# Mutational analysis of an antibody Fv against a *Sorangium cellulosum* DUF4157 protein

The target is a DUF4157 domain-containing protein from *Sorangium cellulosum*.

Target sequence: MPGRPLFPAEFELATRVFMATLPYPKIFITPLTGLQSRPFTSTVPPLVAGCVPLAYTINVGLNGFIHGMDTVQPATLVHELTHVWQGAHRLISSQYMWESIAHQAMGWIRGTDHYRYVPGQSWSSYNVEQQASIVEDWFARGERTDDPLYRYIRDDIRSLLWFF

Starting Fv, numbered sequentially along each chain: VH: QVQLVQSGAEVKKPGASVKVSCKASGYTLLNFYIHWVRQAPGQGLEWMGETTFLPNFQTYNEKFKGKATMTRDTSTSTAYMELSSLRSEDTAVYYCTISRPPGTRLSYWGQGTLVTVSS VL: DIVMTQTPLSLSVTPGQPASISCRSSQSLQYSDGTNYLEWYLQKPGQSPKLLIYKASNRFSGVPDRFSGSGSGTGFTLKISRVEAEDVGVYYCFQDFYTPYTFGGGTKLEIK

Backbone model:
Amino acid sequence: MPGRPLFPAEFELATRVFMATLPYPKIFITPLTGLQSRPFTSTVPPLVAGCVPLAYTINVGLNGFIHGMDTVQPATLVHELTHVWQGAHRLISSQYMWESIAHQAMGWIRGTDHYRYVPGQSWSSYNVEQQASIVEDWFARGERTDDPLYRYIRDDIRSLLWFF
Amino acid sequence: QVQLVQSGAEVKKPGASVKVSCKASGYTLLNFYIHWVRQAPGQGLEWMGETTFLPNFQTYNEKFKGKATMTRDTSTSTAYMELSSLRSEDTAVYYCTISRPPGTRLSYWGQGTLVTVSS
Amino acid sequence: DIVMTQTPLSLSVTPGQPASISCRSSQSLQYSDGTNYLEWYLQKPGQSPKLLIYKASNRFSGVPDRFSGSGSGTGFTLKISRVEAEDVGVYYCFQDFYTPYTFGGGTKLEIK
Repeated sequence: MPGRPLFPAEFELATRVFMATLPYPKIFITPLTGLQSRPFTSTVPPLVAGCVPLAYTINVGLNGFIHGMDTVQPATLVHELTHVWQGAHRLISSQYMWESIAHQAMGWIRGTDHYRYVPGQSWSSYNVEQQASIVEDWFARGERTDDPLYRYIRDDIRSLLWFF
Repeated sequence: QVQLVQSGAEVKKPGASVKVSCKASGYTLLNFYIHWVRQAPGQGLEWMGETTFLPNFQTYNEKFKGKATMTRDTSTSTAYMELSSLRSEDTAVYYCTISRPPGTRLSYWGQGTLVTVSS
Repeated sequence: DIVMTQTPLSLSVTPGQPASISCRSSQSLQYSDGTNYLEWYLQKPGQSPKLLIYKASNRFSGVPDRFSGSGSGTGFTLKISRVEAEDVGVYYCFQDFYTPYTFGGGTKLEIK
């Protein structure tokens, strides 16, 4: 299935959260889905082991692909974009890890212990799904700079510029 | 080396408006915050708020909400702060300063713009 | 809003002697990973403020090693081991824990 780049409204949503920390030219939306129509992030693996992926695909199903995830499931888009961020900044650095994320998205629903977190711990102590849930929750709660979660966005997400 | 150059001093009458500019050079501003800080004569520093270039986003200190309007022009790398309905207590030096996460670390400051409001 | 209280309001120091400036916050500036969101600034007469210390204890680039920051939670201290004439000005603490970010009221350092 051919992918598409982010729609302008999806790009605007992404920049509200991640600013210049995502590899925007490498991000593609596809109509594919996981089990039970759950969106998930996958990659085009690098030609050289240990390098970052050549591209990131966010598989959102036909409705999100056609109409834009900014409208259909904006908080979910933020969650999946966090996985792109984690890949671009080498928090997810192997194909095995990417497959594990996809498998979890296919087999689990929101609210399992794997996605749950206790706020106030260090960023590095959270697993990749907890990190994505933190960013998603900050977005869903109104993107407020007086939110206790904001420090993770400001100091952990936004502190890492992306360069080609 | 980041440089911040502000517009020149202004003298205004009560009820007028003023727009202070802050031109940034030396870096791409896509991941930077431009902060505005005021200092009334003989007084301390007050954080007024911040703006970003991408996205076009502002966070205001509630004290200055409605008084100050922060904008930016990405094509000229310039941030603006407009003060409306000026009163004598708005007389101050207004600084722009820049931060890049993590934290603020306000390491580059404009030279300051004196706004004087007198009848 | 987090209120930042500095003491003393001013101090006069003989060159070569130490100086100590205190800052207290109305609530903790320490995150659970141990990071303290407290900065120190110096505004020399007629100049824009300059960053001295960030994250309570890290000296910013180019700041002399006679400046040191310490403290955690709600209490913080800036120390100058040997005051020099160029250190004259007003020192501000600053919290970047929550918006609105807030400065302390300032401490004026003068030379005797």

All structures and binding outcomes described here are computed predictions rather than measurements.

## 1. Heavy-chain Tyr33Asp

Checked in silico, Tyr33Asp looks like a large downgrade from the starting design, the initial baseline. In CDR-H1, Tyr33 hydrogen-bonds to target Arg158. Aspartate could complement that charge but may be too short to reach it, and the variant has no reliable pose.

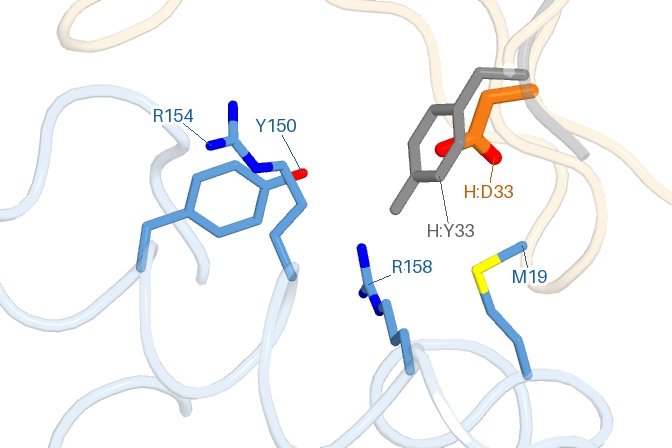
Heavy-chain Tyr33Asp laid onto the baseline pose near target Tyr150, Arg154 and Arg158, with the old side chain gray, the new orange and target residues blue. Here and below, any dashes link polar atoms that lie close in one sampled model; the text follows the consensus of the predictions, so the two can differ.

## 2. Heavy-chain Tyr33Gln

The Tyr33Gln variant loses much of its predicted affinity and cannot be placed confidently. Glutamine is longer than aspartate and also forms hydrogen bonds, so the two results suggest that tyrosine's rigid ring matters in presenting its hydroxyl to target Arg158.

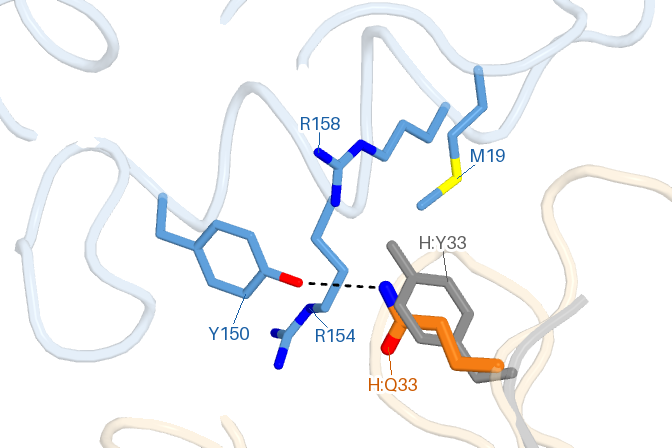
Heavy-chain Tyr33Gln near target Met19, Tyr150, Arg154 and Arg158.

## 3. Heavy-chain Pro102Ala

Predicted binding strength for Pro102Ala is far below the baseline's. Pro102 in CDR-H3 rests against target Asp155 and Ser159, while alanine yields no dependable pose. Proline restricts the backbone and may position heavy-chain Gly103 for its hydrogen bond to Asp155.

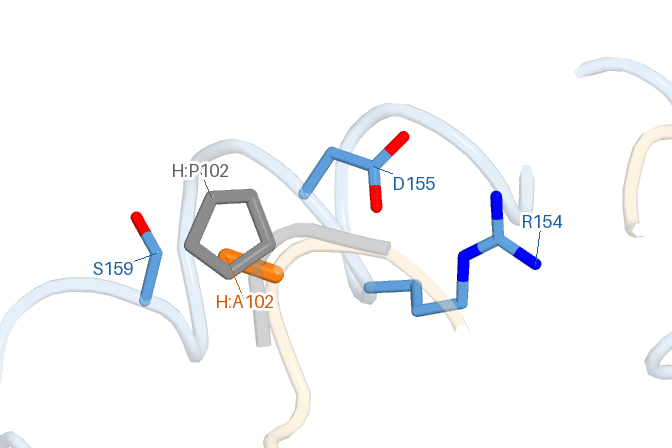
Heavy-chain Pro102Ala near target Arg154, Asp155 and Ser159.

## 4. Heavy-chain Thr59Asn

Thr59Asn leaves predicted affinity essentially unchanged and is not retained. This CDR-H2 position keeps its packing against target Thr145, and the amide adds a hydrogen bond. Elsewhere, light-chain Asp33 gains a backbone bond to target Gly120, while light-chain Ser32 loses one to Gln121. These exchanges may cancel.

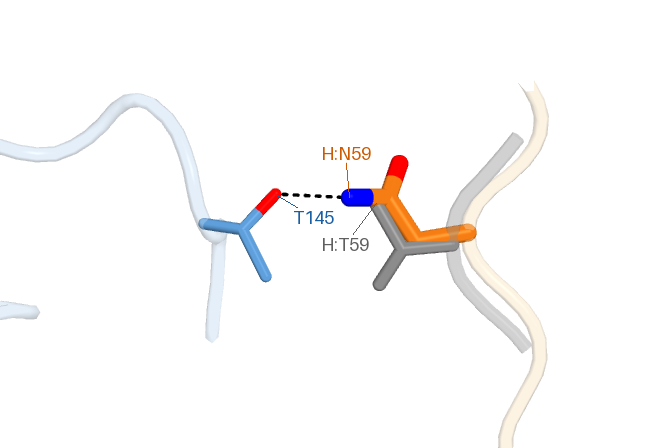
Heavy-chain Thr59Asn near target Thr145.

## 5. Heavy-chain Pro102Asp

In the model, Pro102Asp is a large downgrade, with no trustworthy pose. Aspartate would put a negative charge beside target Asp155. Since neutral alanine fares similarly, however, loss of the proline ring is the simpler explanation.

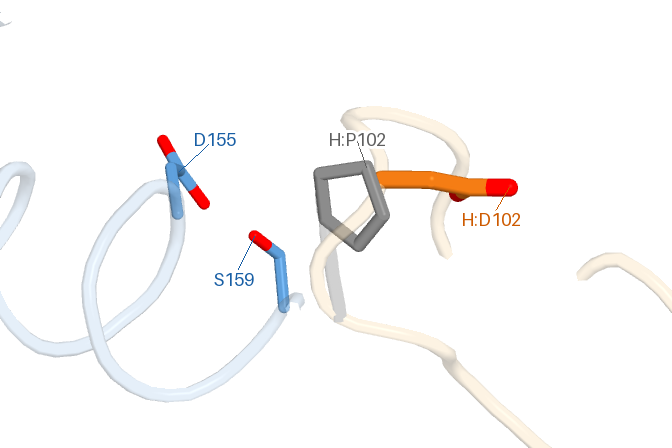
Heavy-chain Pro102Asp near target Asp155 and Ser159.

## 6. Heavy-chain Leu30His, Pro55Gln and Pro101Leu

The variant combining Leu30His, Pro55Gln and Pro101Leu loses predicted affinity sharply. In the baseline, Leu30 (CDR-H1) touches target Ala20, Pro55 (CDR-H2) meets Thr15 and Arg16, and Pro101 (CDR-H3) lies against Arg154, Arg158 and Ser159. Replacing the prolines may loosen both loops, but no reliable pose emerges and the mutations cannot be judged separately.

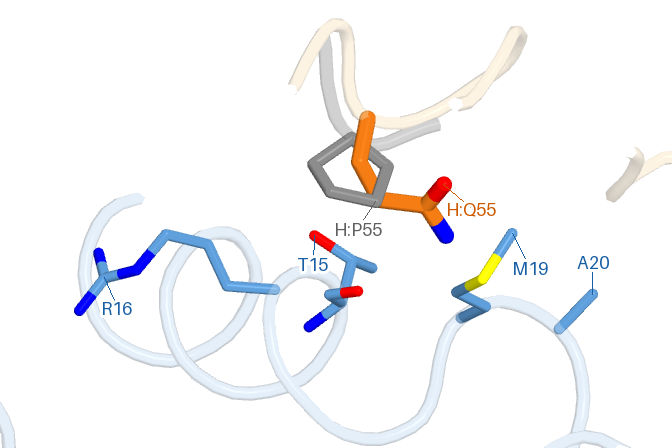
Heavy-chain Pro55Gln laid onto the baseline pose near target Thr15, Arg16, Met19 and Ala20.

## 7. Light-chain Thr99Lys

Computed binding for Thr99Lys is much weaker than for the baseline. Thr99 in CDR-L3 hydrogen-bonds to both the backbone and side chain of target Thr145. The variant's placement is uncertain, but long, flexible lysine probably cannot reproduce this close polar pairing.

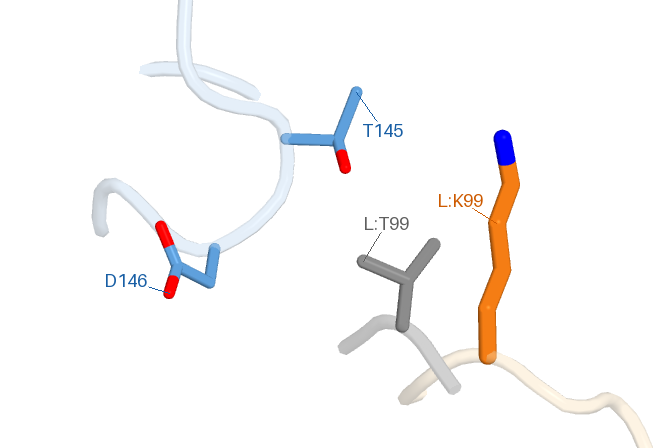
Light-chain Thr99Lys near target Thr145 and Asp146.

## 8. Heavy-chain Asn31Thr, Thr59Ile and Arg100His

Together, Asn31Thr, Thr59Ile and Arg100His greatly lower predicted affinity. Asn31 (CDR-H1) bonds to the backbones of target Ala20 and Arg158 and contacts Met19 and Leu161. Thr59 touches target Thr145, and Arg100 (CDR-H3) only grazes Leu161. Losing the bridging amide is one plausible cause, although no pose is confident and no mutation is isolated.

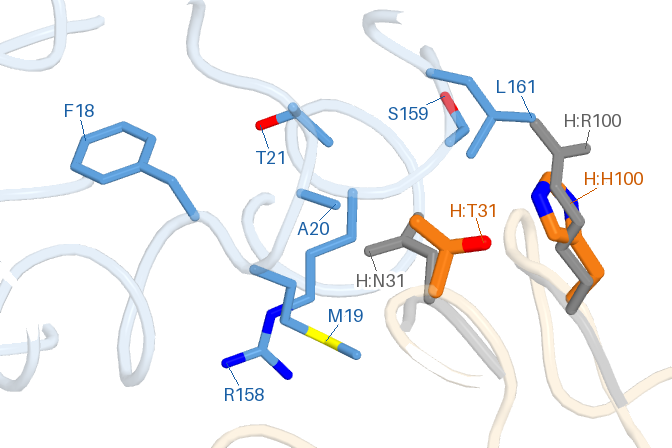
Heavy-chain Asn31Thr and Arg100His near target Met19, Ala20, Arg158 and Leu161.

## 9. Light-chain Asp96Leu, Phe97Tyr and Tyr101Trp

Assessed computationally, Asp96Leu with Phe97Tyr and Tyr101Trp looks like a severe downgrade. Within CDR-L3, the Asp96 backbone and Tyr101 hydrogen-bond to target Arg154, while Phe97 lies against Arg151. The mutations remove a carboxylate and a hydroxyl near Arg154 and add bulk. Any of this could explain the lack of a credible pose.

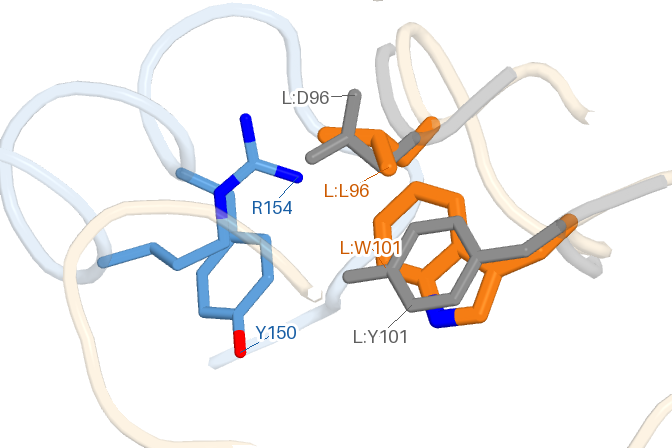
Light-chain Tyr101Trp and Asp96Leu near target Tyr150 and Arg154.

## 10. Light-chain Asp33Gly

The Asp33Gly variant gains predicted affinity and becomes the baseline. In CDR-L1, Asp33 rests on target Ser122, whereas Gly33 and neighbouring Ser32 both bond backbone to backbone with target Gly120. Glycine's flexibility may let the loops settle together.

Light-chain Asp96 also gains a salt bridge to target Arg154, and light-chain Tyr31 gains contact with Pro148 while losing its hydrogen bond to Tyr152. Heavy-chain Asn31 and Thr59 stop packing against target Ala20 and Thr145, respectively.

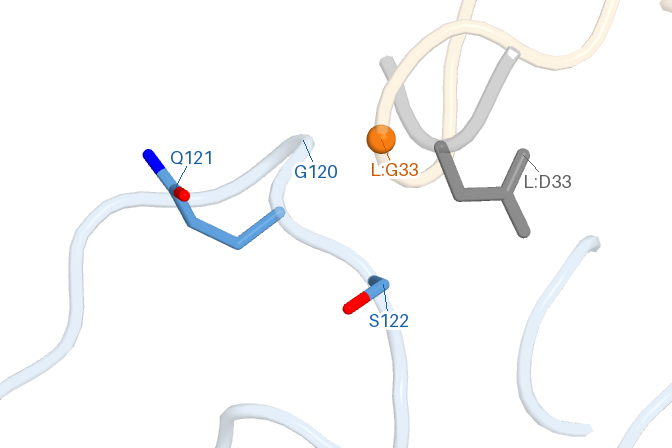
Light-chain Asp33Gly near target Gly120, Gln121 and Ser122.

## 11. Light-chain Tyr31Phe

Predicted binding strength for Tyr31Phe is level with the baseline, which stays in place. This CDR-L1 residue loses its hydrogen bond to the target Gly120 backbone, keeps its packing against Gly120, Pro148, Arg151 and Tyr152, and adds Pro119. The ring appears to matter more than the hydroxyl.

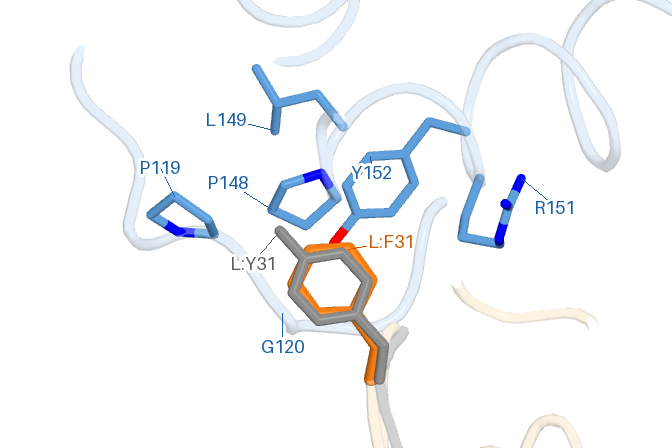
Light-chain Tyr31Phe near target Pro119, Gly120, Pro148, Arg151 and Tyr152.

## 12. Heavy-chain Leu30Ala

Leu30Ala lowers predicted affinity. Leucine reaches target Ala20, but alanine makes no persistent contact. Heavy-chain Asn31, Tyr33 and Pro55 also lose contacts with target Met19, Tyr150 and Thr15, respectively, although heavy-chain Leu54 now packs against Met19. Leucine's nonpolar bulk may help seat this edge of the interface.

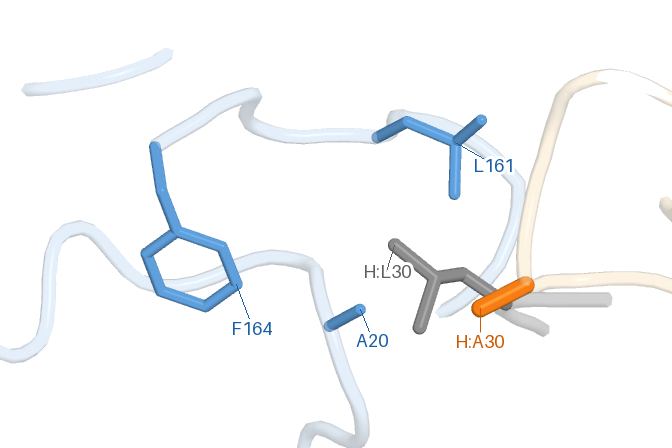
Heavy-chain Leu30Ala near target Ala20, Leu161 and Phe164.

## 13. Heavy-chain Pro102Leu with light-chain Gly33Lys and Tyr98Asn

Modelled together, Pro102Leu, Gly33Lys and Tyr98Asn look like a large downgrade. Leu102 keeps target Ser159 but loses Asp155, and Lys33 merely brushes Gly120, without the backbone bond. In CDR-L3, Tyr98 lies against target Asp146 and Pro148, whereas Asn98 only skims Asp146 and Arg151. Heavy-chain Thr59 regains target Thr145. Contact thins at every mutated site, so the loss cannot be assigned to one.

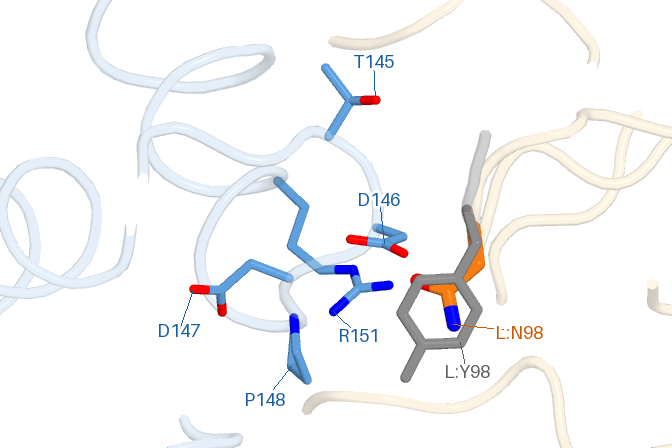
Light-chain Tyr98Asn near target Asp146, Pro148 and Arg151.

## 14. Heavy-chain Leu54Phe and Thr104Tyr with light-chain Tyr31Phe

The variant carrying Leu54Phe, Thr104Tyr and Tyr31Phe gains predicted affinity and becomes the baseline. In CDR-H2, Leu54 scarcely touches target Met19, whereas Phe54 covers the largely nonpolar patch of Phe11, Thr15, Met19 and Ala20. In CDR-H3, Tyr104 turns a marginal contact with target Arg154 into packing, as suits an aromatic ring beside arginine.

Phe31 again loses the Gly120 hydrogen bond and gains Pro119, here also losing Arg151. Heavy-chain Asn31 loses target Met19 and its bond to Ala20, and heavy-chain Tyr33 its bond to Tyr150. Because Tyr31Phe alone is neutral, the gain probably involves the heavy-chain rings, whose contributions remain unresolved.

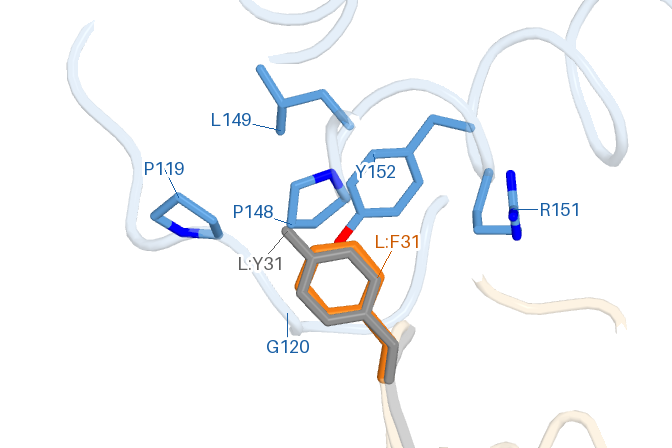
Light-chain Tyr31Phe near target Pro119, Gly120, Pro148 and Tyr152.

## 15. Heavy-chain Phe57Ala

Computed binding for Phe57Ala is about equal to the baseline's, and the mutation is not retained. Although Phe57 in CDR-H2 touches target Thr145 in the starting design, neither it nor alanine now makes a steady contact, which probably explains the tolerance.

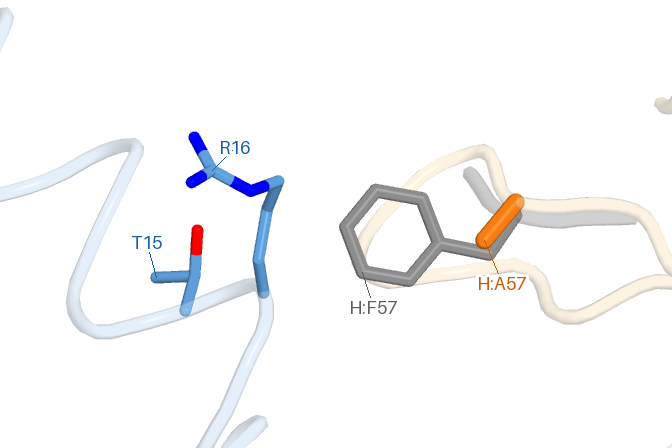
Heavy-chain Phe57Ala near target Thr15 and Arg16.

## 16. Light-chain Tyr98Leu

Tyr98Leu raises predicted affinity and is carried forward. Leucine contacts target Asp146 and Pro148 just as tyrosine does, so these contacts alone do not explain the gain. The smaller nonpolar side chain may let CDR-L3 sit more snugly: light-chain Phe97 gains packing against target Pro148, and light-chain Thr99 a bond to the Thr145 backbone. Heavy-chain Pro101 also gains contact with target Arg154.

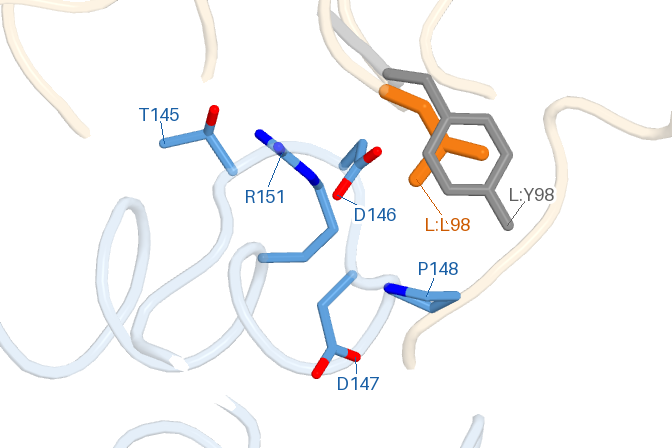
Light-chain Tyr98Leu near target Asp146, Pro148 and Arg151.

## The resulting design and the target's preferences

The best design carries heavy-chain Leu54Phe and Thr104Tyr with light-chain Tyr31Phe, Asp33Gly and Tyr98Leu. It has a confidently modelled interface and is predicted to bind far better than the starting Fv.

Final sequence: VH: QVQLVQSGAEVKKPGASVKVSCKASGYTLLNFYIHWVRQAPGQGLEWMGETTFFPNFQTYNEKFKGKATMTRDTSTSTAYMELSSLRSEDTAVYYCTISRPPGYRLSYWGQGTLVTVSS VL: DIVMTQTPLSLSVTPGQPASISCRSSQSLQFSGGTNYLEWYLQKPGQSPKLLIYKASNRFSGVPDRFSGSGSGTGFTLKISRVEAEDVGVYYCFQDFLTPYTFGGGTKLEIK

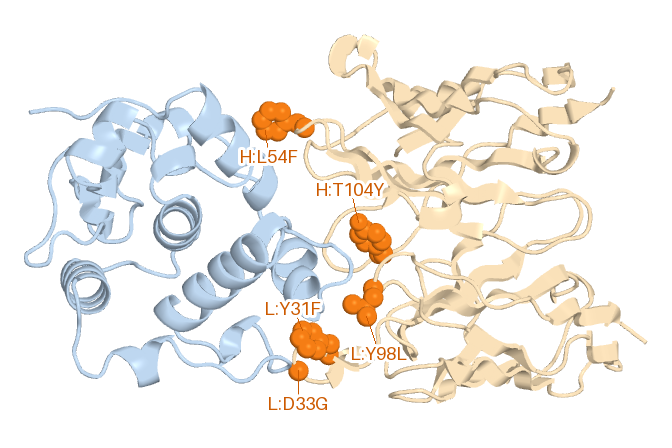
The final complex, with the target pale blue, the binder pale orange and side chains that differ from the start as orange spheres.

Around the target helix bearing Arg151, Arg154, Asp155 and Arg158, the predictions favor aromatic hydrogen-bonding residues and a constrained CDR-H3. Heavy-chain Tyr33 and Pro102 have the most direct support. Heavy-chain Asn31, Pro101, Gly103 and Tyr104, with light-chain Asp96, Phe97 and Tyr101, complete this region, although none is tested alone.

Near target Thr15, Met19 and Ala20, the predictions favor nonpolar bulk, supplied by heavy-chain Leu30 and probably Phe54. The target's Gly120 loop suits glycine at light-chain 33 and either aromatic ring tried at light-chain 31. Its Thr145–Pro148 stretch suits leucine at light-chain 98 and a short hydroxyl side chain at 99. Heavy-chain 57 and 59 tolerate alanine and asparagine, respectively.

The predictions argue against replacing heavy-chain Pro102, exchanging heavy-chain Tyr33 for a smaller polar residue, trimming heavy-chain Leu30, or placing lysine at light-chain 99.